# Side-chain swaps in a nanobody against a DUF4440 protein

The target is a DUF4440 domain-containing protein from Actinomycetes.

Target sequence: MPEVSTSDRAAVEAVVARFFAAFVSGPDAAERAADLRAVLLPQALVVRTAPADPAGPTTYDVEGFIAPRVALLASGTMTDFREWVVAGRTDLAGDIAQHWCTYAKSWHQDGAEVTGSGTKSIQLVRTADGWRISAVAWVDDPA

Starting nanobody, numbered sequentially along the chain: DVQLQASGGGSVQAGGSLRLSCVASQNGSTPIQSGWYRQVPGSQRERVALINPFGTIYAGSVEGRFTISRDNAKNSIYLQMNNLKPEDSAVYYCRADYTKPYWGQGTQVTVSS

Here is the predicted structure of the unmutated complex.
């Protein structure tokens, strides 16, 4: 059986950190989106859930996930955007990994700070180019 | 360019519910974000609810009572307002941001005690 190594755990967590750090407001938003494409498999499945929404979850492919977020982050309506892991757990077996985390986010809009939080479930696989995200699902906490 | 038509306002007693709708008059691209704002005479327009790719945001005074949602197929956003209070009385405006912001004409909500 393949053994989980400390270096594998660190590599998985670095990919997750790179995913969160890629969300940047302002003129660099489009350039930083290259980090999202680098850490996501091209066929990655991305699912936003909203328990109160009667339409149910929203499913994206990679560009469907990235493009609207970059448009918003570059728009000038948000400034000082940050999103980060608050607490997480990584489980590995061979060439698969799972990262379960709580996260926080903040930005300025309409002259005020806006904050949010939630939970993300992130699936990863090892590829020839390193660990990459194969699926993400999340839910935002109620404000 | 884009025109937003807000509807669903009216008069209700405290504790009642209303559902506001906002329809874009042109079939077009999805806005990058949308929201509901409200204004009483003599006050600044305040953000009530916002929906964007990063989530939904609510004013503290409406949290747990109001729900914003979006139907892309109908080019519409909605505001479900439950457990209404007299202080919720206002003109409610929808807003949608594309390359620039657009506003609806407003719909009056009046909550009587």
């Amino acid at each position: 059986m393949p053994e989980v190594s400390t270096s594998d755990r660190a590599a998985v967590e670095a990919v997750v950190a790179r995913f969160f750090a890629a969300f940047v407001s302002g003129p660099d938003a489009a350039e930083r989106a290259a980090d999202l494409r680098a850490v996501l498999l091209p066929q990655a499945l991305v699912v936003r859930t909203a328990p109160a929404d009667p339409a149910g979850p929203t499913t994206y492919d990679v560009e469907g996930f990235i493009a609207p977020r970059v448009a918003l982050l570059a728009s000038g309506t948000m400034t000082d955007f940050r999103e980060w892991v608050v607490a997480g757990r990584t489980d590995l077996a061979g060439d698969i990994a799972q990262h379960w985390c709580t996260y926080a986010k903040s930005w300025h809009q309409d002259g005020a700070e806006v904050t949010g939080s939630g939970t993300k479930s992130i699936q990863l696989v090892r590829t020839a180019d390193g660990w990459r995200i194969s699926a993400v699902a999340w839910v935002d906490d109620p404000a | 360019d884009v025109q937003l038509q807000a509807s669903g306002g009216g008069s209700v007693q405290a504790g009642g519910s209303l559902r506001l709708s906002c329809v874009a008059s042109q079939n077009g691209s999805t806005p990058i974000q949308s929201g509901w704002y409200r204004q009483v005479p003599g006050s600044q327009r305040e953000r009530v609810a916002l929906i964007n790719p990063f989530g939904t945001i609510y004013a503290g005074s409406v949290e747990g009572r109001f729900t914003i949602s979006r139907d892309n197929a109908k080019n519409s956003i909605y505001l479900q307002m439950n457990n209404l209070k007299p202080e919720d009385s206002a003109v409610y405006y929808c807003r949608a941001d594309y390359t620039k912001p657009y506003w609806g004409q407003g719909t009056q909500v009046t909550v009587s005690s």

All structures and binding effects here were computed, and only experiments could confirm them.

## Design 1: Q33->E, P53->Y, R95->F

The nanobody's Q33, in CDR1, lay against target L72 and hydrogen-bonded to Q109. Its P53, in CDR2, rested on the target helix at P68 and R69, with a backbone hydrogen bond to R69. R95, in CDR3, had no lasting contact.

Predicted affinity stayed about level, so the starting design was kept. E33 preserved glutamine's contacts, as its similar shape might suggest. Y53 still touched target P68 and R69 but lost the backbone bond, and F95 engaged nothing.

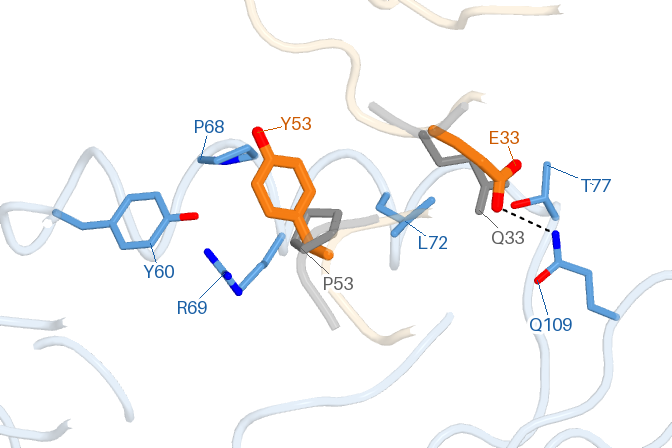
P53->Y and Q33->E near target P68, R69, L72 and Q109, with old side chains gray, new ones orange and target residues blue. Throughout, dashed lines are the polar contacts of just the one model drawn; the text follows the consensus of the predictions, so the two can differ.

## Design 2: I57->S

I57, in the nanobody's CDR2, made hydrophobic contact with the target strand residues W107 and V114.

The modelled interaction got stronger, and this became the best design so far. S57 only grazed V114, but contacts appeared elsewhere: nanobody R47 bonded to the backbone of target Q109, Y58 met A143, and R95 formed a salt bridge with D110. The smaller side chain may have let the surrounding surface settle more closely.

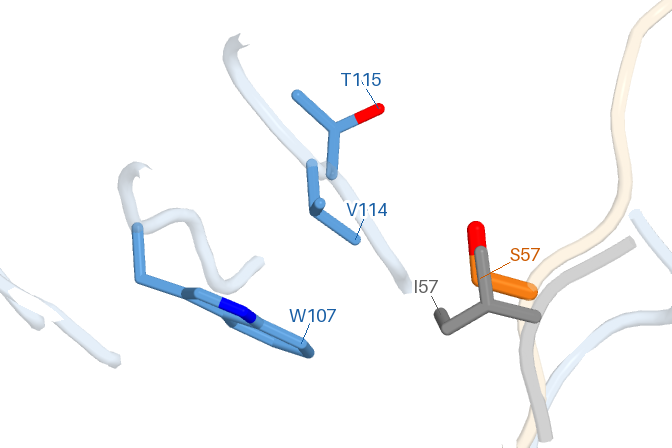
I57->S beside target W107, V114 and T115.

## Design 3: Q33->D

The nanobody's Q33 touched target L72 and hydrogen-bonded to Q109. Aspartate is one carbon shorter and negatively charged.

This was a much poorer predicted binder than design 2, and the swap was dropped. No reliable bound arrangement emerged. Altered reach or charge may have mattered in this background, but there were no contacts to check that against.

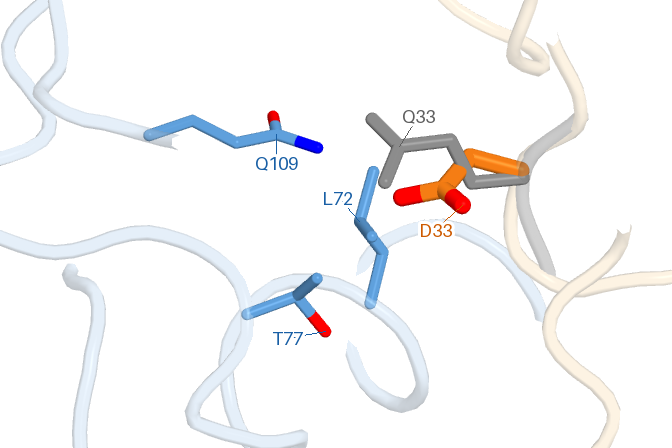
Q33->D laid onto the earlier design's pose, near target L72, T77 and Q109.

## Design 4: T30->D, P53->V, T56->I

The nanobody's T30 (CDR1) and T56 (CDR2) had no stable contacts. P53 lay against target P68, R69 and L72, with its backbone bonded to R69.

The predicted effect was positive, and all three swaps were carried forward. I56 reached target A143, a plausible match between nonpolar side chains. V53 kept only its R69 contacts, including the bond, while D30 stayed unengaged. Nanobody Q33 also gained a hydrogen bond to target T77, and F54 pressed against K105. The gain could not be assigned to any one swap.

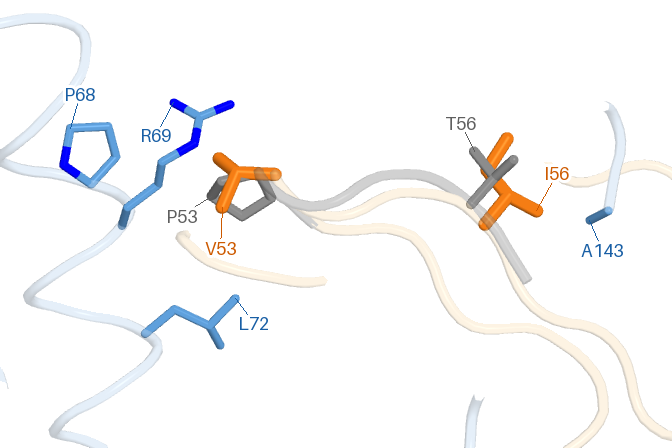
P53->V and T56->I with target P68, R69, L72 and A143.

## Design 5: G28->I, Q33->D, S34->A

Of these nanobody CDR1 residues, only Q33 consistently met the target, touching L72 and hydrogen-bonding to T77 and Q109.

Predicted binding was essentially unchanged, leaving design 4 in place. D33 held the Q109 bond and lay against L72 and T77, while I28 and A34 made no lasting contacts. Nanobody D97 now supplied a bond to target T77, and F54 lost its packing against K105. Since aspartate was tolerated here, its cost in design 3 apparently depended on the surrounding sequence.

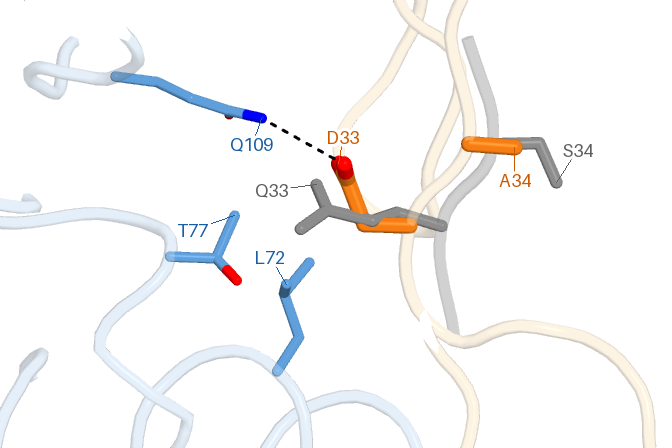
Q33->D and S34->A near target L72, T77 and Q109.

## Design 6: V53->I, F54->A, S57->A

In the nanobody's CDR2, V53 touched and bonded to target R69, while S57 skimmed V114 and A143. F54 sat among target F23, R69, L72, L73, M78, F81, K105 and W107, and its backbone hydrogen-bonded to K105.

Predicted affinity fell sharply, so design 4 stayed. The complex could not be modelled with confidence. Alanine would leave a largely hydrophobic pocket empty, making F54->A the likeliest cause, though it was not tested alone.

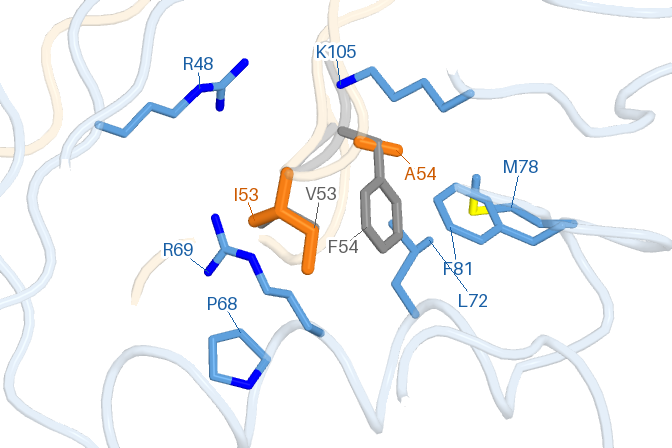
F54->A and V53->I with target residues including R69, L72, M78, F81 and K105.

## Design 7: F54->L, G55->Y, I56->T

The nanobody's F54 occupied that pocket, G55 lightly brushed target K105 and D140, and I56 rested on A143.

The modelled interaction became much weaker, and none of the swaps was kept. L54 retained the backbone bond and much of the pocket, but lost its packing with target F23, K105 and W107. Y55 lay against M78 and W107 and bonded to Q109, while T56 hardly reached A143. Nanobody V53 gained contact with target L72, but Q33 lost L72, T77 and Q109. Leucine probably underfilled the pocket, and tyrosine may have displaced Q33.

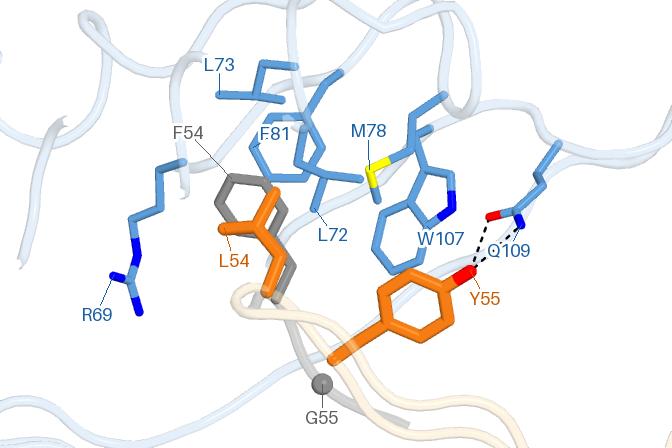
F54->L and G55->Y among target R69, L72, L73, M78, F81, W107 and Q109.

## Design 8: I32->L, Q33->R, V53->G

The nanobody's I32, in CDR1, leaned on target helix residues A71 and L72. Q33 touched L72 and bonded to T77 and Q109, and V53 engaged R69.

Together these swaps were expected to hurt badly, and design 4 remained the best design so far. With no dependable pose, the cause was uncertain. Arginine may have been too long for the polar site, leucine could have fitted the helix differently, and glycine may have loosened CDR2.

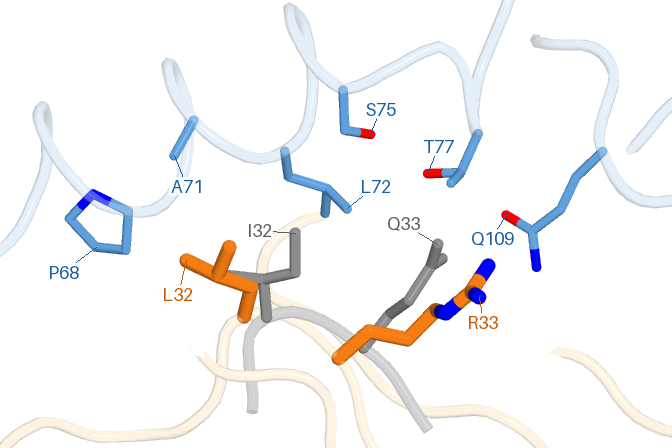
Q33->R and I32->L near target A71, L72, T77 and Q109.

## Design 9: T99->R

T99, in the nanobody's CDR3, had no persistent contact with the target.

The predicted effect was neutral, and threonine was retained. R99 found no partner either, which probably explains why the added length and charge mattered so little.

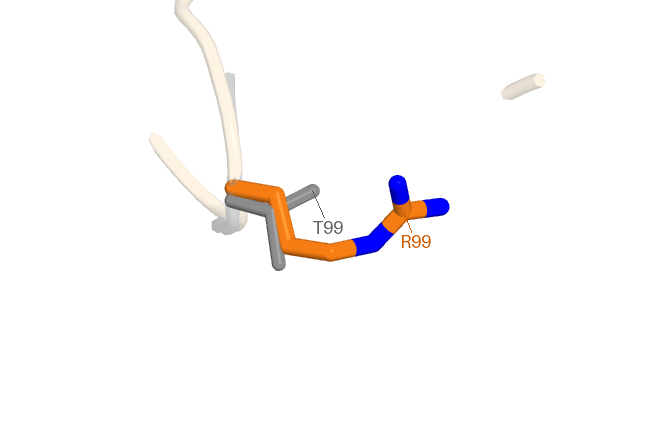
T99->R, with no target residue close enough to be drawn.

## Design 10: Q33->K, N52->D, F54->V

The nanobody's Q33 and N52 (CDR2) both touched target L72, with Q33 also bonding to T77 and Q109. F54 filled the hydrophobic pocket.

The result was a far poorer predicted binder than design 4 and was discarded. It had no trustworthy bound pose. Valine lacks the ring's reach, and the other swaps put charges next to a nonpolar leucine, so any of the three could have contributed.

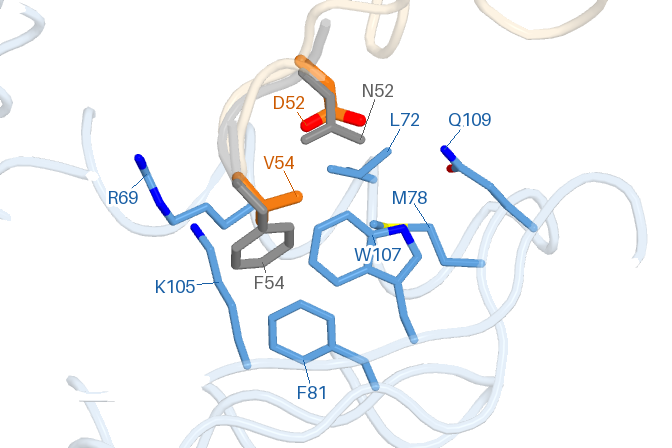
F54->V and N52->D with target residues including L72, M78, F81, K105 and W107.

## Design 11: Q33->D, V53->P, K100->P

The nanobody's Q33 contacted target L72, T77 and Q109, and V53 touched R69 and bonded to it through the backbone. K100, in CDR3, had no regular partner.

Predicted affinity increased, making this the best design so far, with all three swaps kept. D33 held L72 and the Q109 bond but not the T77 bond. The restored P53 matched valine's contacts, P100 remained unengaged, and F54 stopped packing against target K105. The contacts did not explain the gain. The prolines may have stiffened their loops in a useful shape, but neither was tested alone.

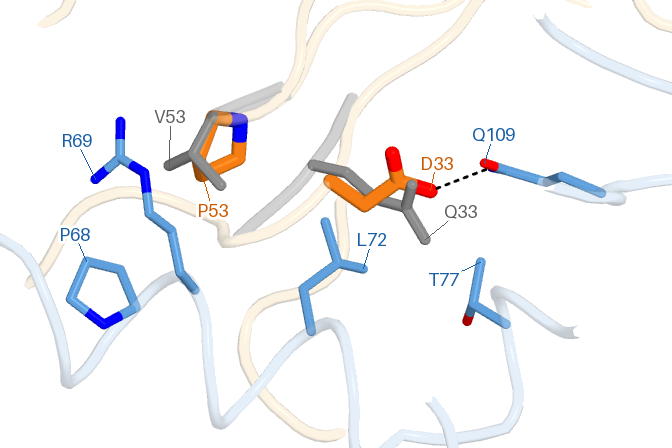
Q33->D and V53->P near target P68, R69, L72, T77 and Q109.

## Design 12: I32->W, P53->M, F54->D

The nanobody's I32 lay on target A71 and L72, P53 engaged R69, and F54 sat in the pocket with its backbone bonded to K105.

The predicted effect was strongly negative, so design 11 stood. No convincing complex was obtained. Burying aspartate among hydrophobic residues would be costly, and the larger residues at 32 and 53 may also have crowded the target helix.

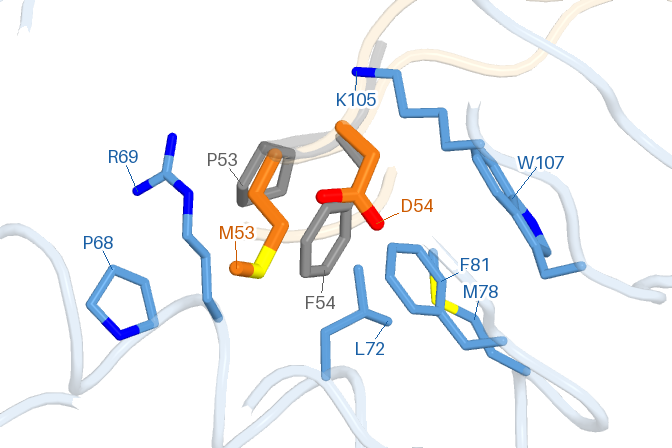
F54->D and P53->M laid onto the earlier design's pose, with target residues including R69, L72, M78, F81 and W107.

## Design 13: I32->M, D33->M, P53->W

The nanobody's I32 and D33 both touched target L72, with I32 also reaching A71 and D33 bonding to Q109. P53 sat against R69.

Modelled binding weakened greatly, and the swaps were set aside. M32 kept only L72, and M33 had no stable contact. W53 spread over target Y60, P68, R69 and L72 while keeping the backbone bond. Nanobody L50 also met target W107 and V114, and R95 formed a salt bridge with D110. These additions apparently could not offset the losses in CDR1, where methionine lacked an oxygen to bond with target Q109.

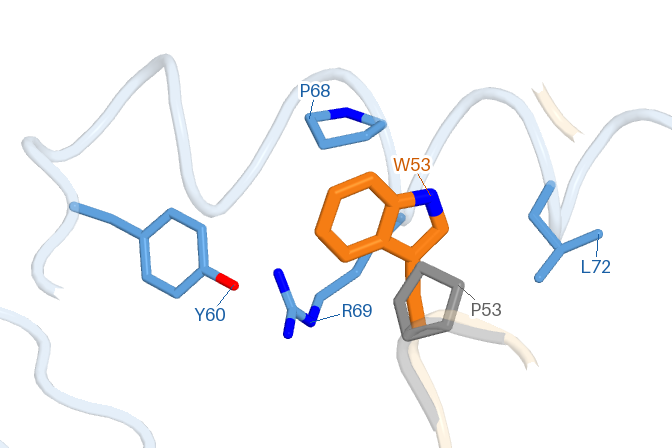
P53->W against target Y60, P68, R69 and L72.

## Design 14: G55->L, S57->D, R95->S

All three nanobody residues made only glancing contact: G55 with target D140, S57 with V114 and A143, and R95 with T77.

Predicted affinity dropped steeply, leaving design 11 ahead. The binding geometry was too uncertain to interpret. Glycine may provide clearance or a backbone turn that leucine cannot, and aspartate may suit the nonpolar surface near 57 poorly.

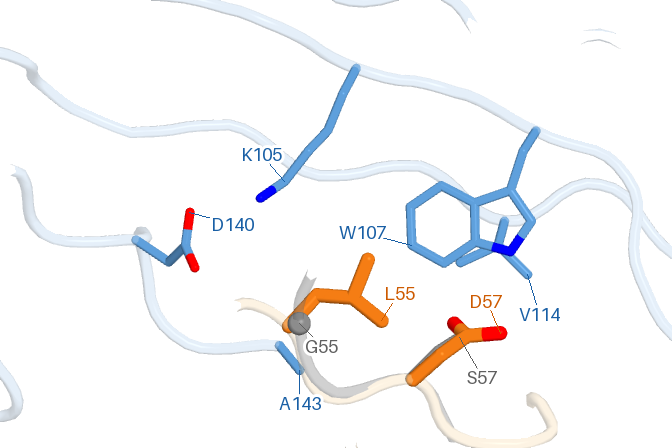
G55->L and S57->D laid onto the earlier design's pose, near target K105, W107, V114, D140 and A143.

## Design 15: D33->Q, I56->G, Y58->S

The nanobody's D33 touched target L72 and bonded to Q109. In CDR2, I56 and Y58 both rested on A143, the target's last residue.

This combination was expected to hurt binding considerably and was not kept. Q33 regained the bond to target T77, and P53 added P68 and L72, but G56 and S58 scarcely reached A143. Nanobody Y37 also lost its packing with target D110, as did F54 with M78. Glutamine had served in earlier designs, so removing bulk at 56 and 58 seemed the likelier problem.

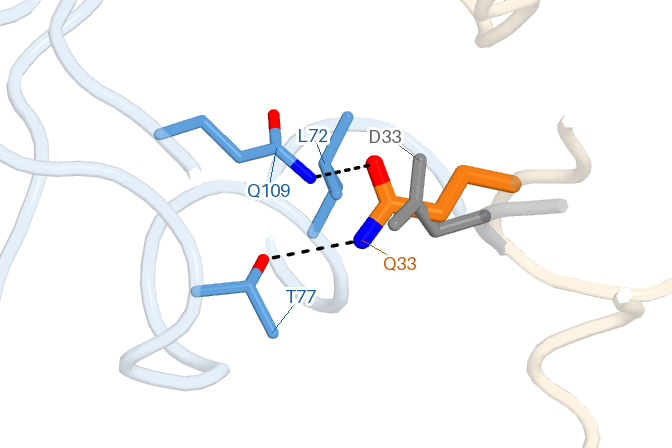
D33->Q beside target L72, T77 and Q109.

## Design 16: F54->W, S57->F, R95->S

The nanobody's F54 filled the pocket, S57 brushed target V114 and A143, and R95 just reached T77.

The modelled interaction was far weaker than for design 11, and the swaps were rejected. No credible pose was found. Tryptophan may have overfilled the pocket, and phenylalanine added bulk at 57, where trimming had helped. Losing R95, as in design 14, could also have contributed.

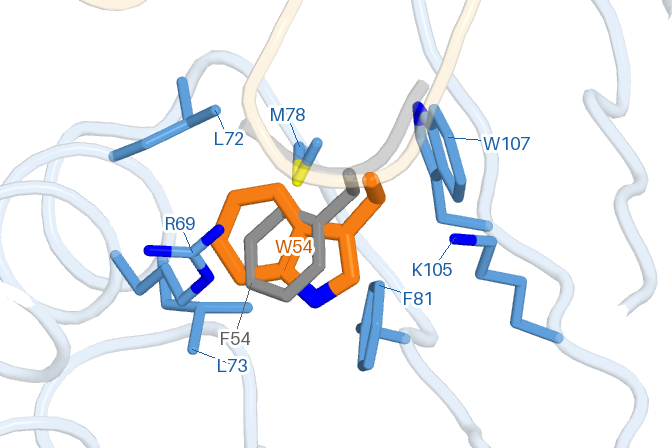
F54->W laid onto the earlier design's pose, among target R69, L72, L73, M78, F81, K105 and W107.

## What this target wants from a binder

Design 11 was the best overall, a far better predicted binder than the start, with a confidently modelled interface. It carried T30->D, Q33->D, T56->I, I57->S and K100->P.

Final nanobody: DVQLQASGGGSVQAGGSLRLSCVASQNGSDPIDSGWYRQVPGSQRERVALINPFGISYAGSVEGRFTISRDNAKNSIYLQMNNLKPEDSAVYYCRADYTPPYWGQGTQVTVSS

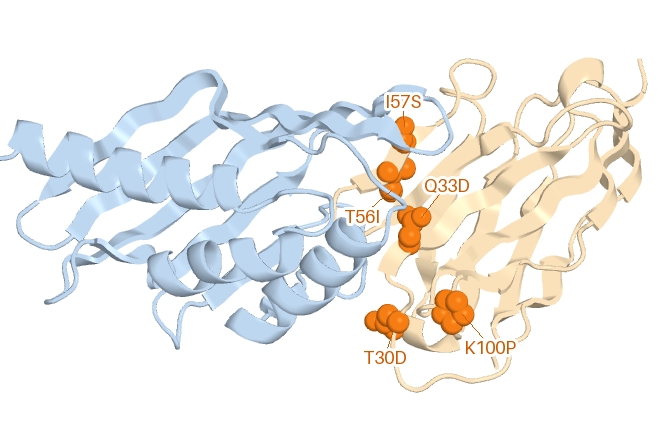
The whole final complex, with the target pale blue, the nanobody pale orange and side chains that differ from the start as orange spheres.

The predictions favored a CDR2 built around F54, its ring among target F23, R69, L72, L73, M78, F81 and W107 and its backbone bonded to K105. Every design that replaced it fared much worse, though always alongside other swaps. Around it, they favored nanobody N52 against target L72, a compact proline or valine at 53 bonding to R69, glycine at 55 and a small serine at 57. I56 and Y58 supplied bulk against target A143.

In CDR1, the predictions favored I32 on target A71 and L72, and a polar side chain at 33 that could bond to Q109. Glutamine, glutamate and aspartate all made that bond, although aspartate depended on its background. Nanobody framework residues Y37 and R47 held target D110 through a hydrogen bond and a salt bridge, respectively, but were never varied.

The combinations to avoid, by these predictions, were those that replaced F54, enlarged 55, put bulk or charge at 57, shrank 56 and 58 together, or placed a basic or nonpolar residue at 33. Extra contacts alone did not reliably mean better predicted binding.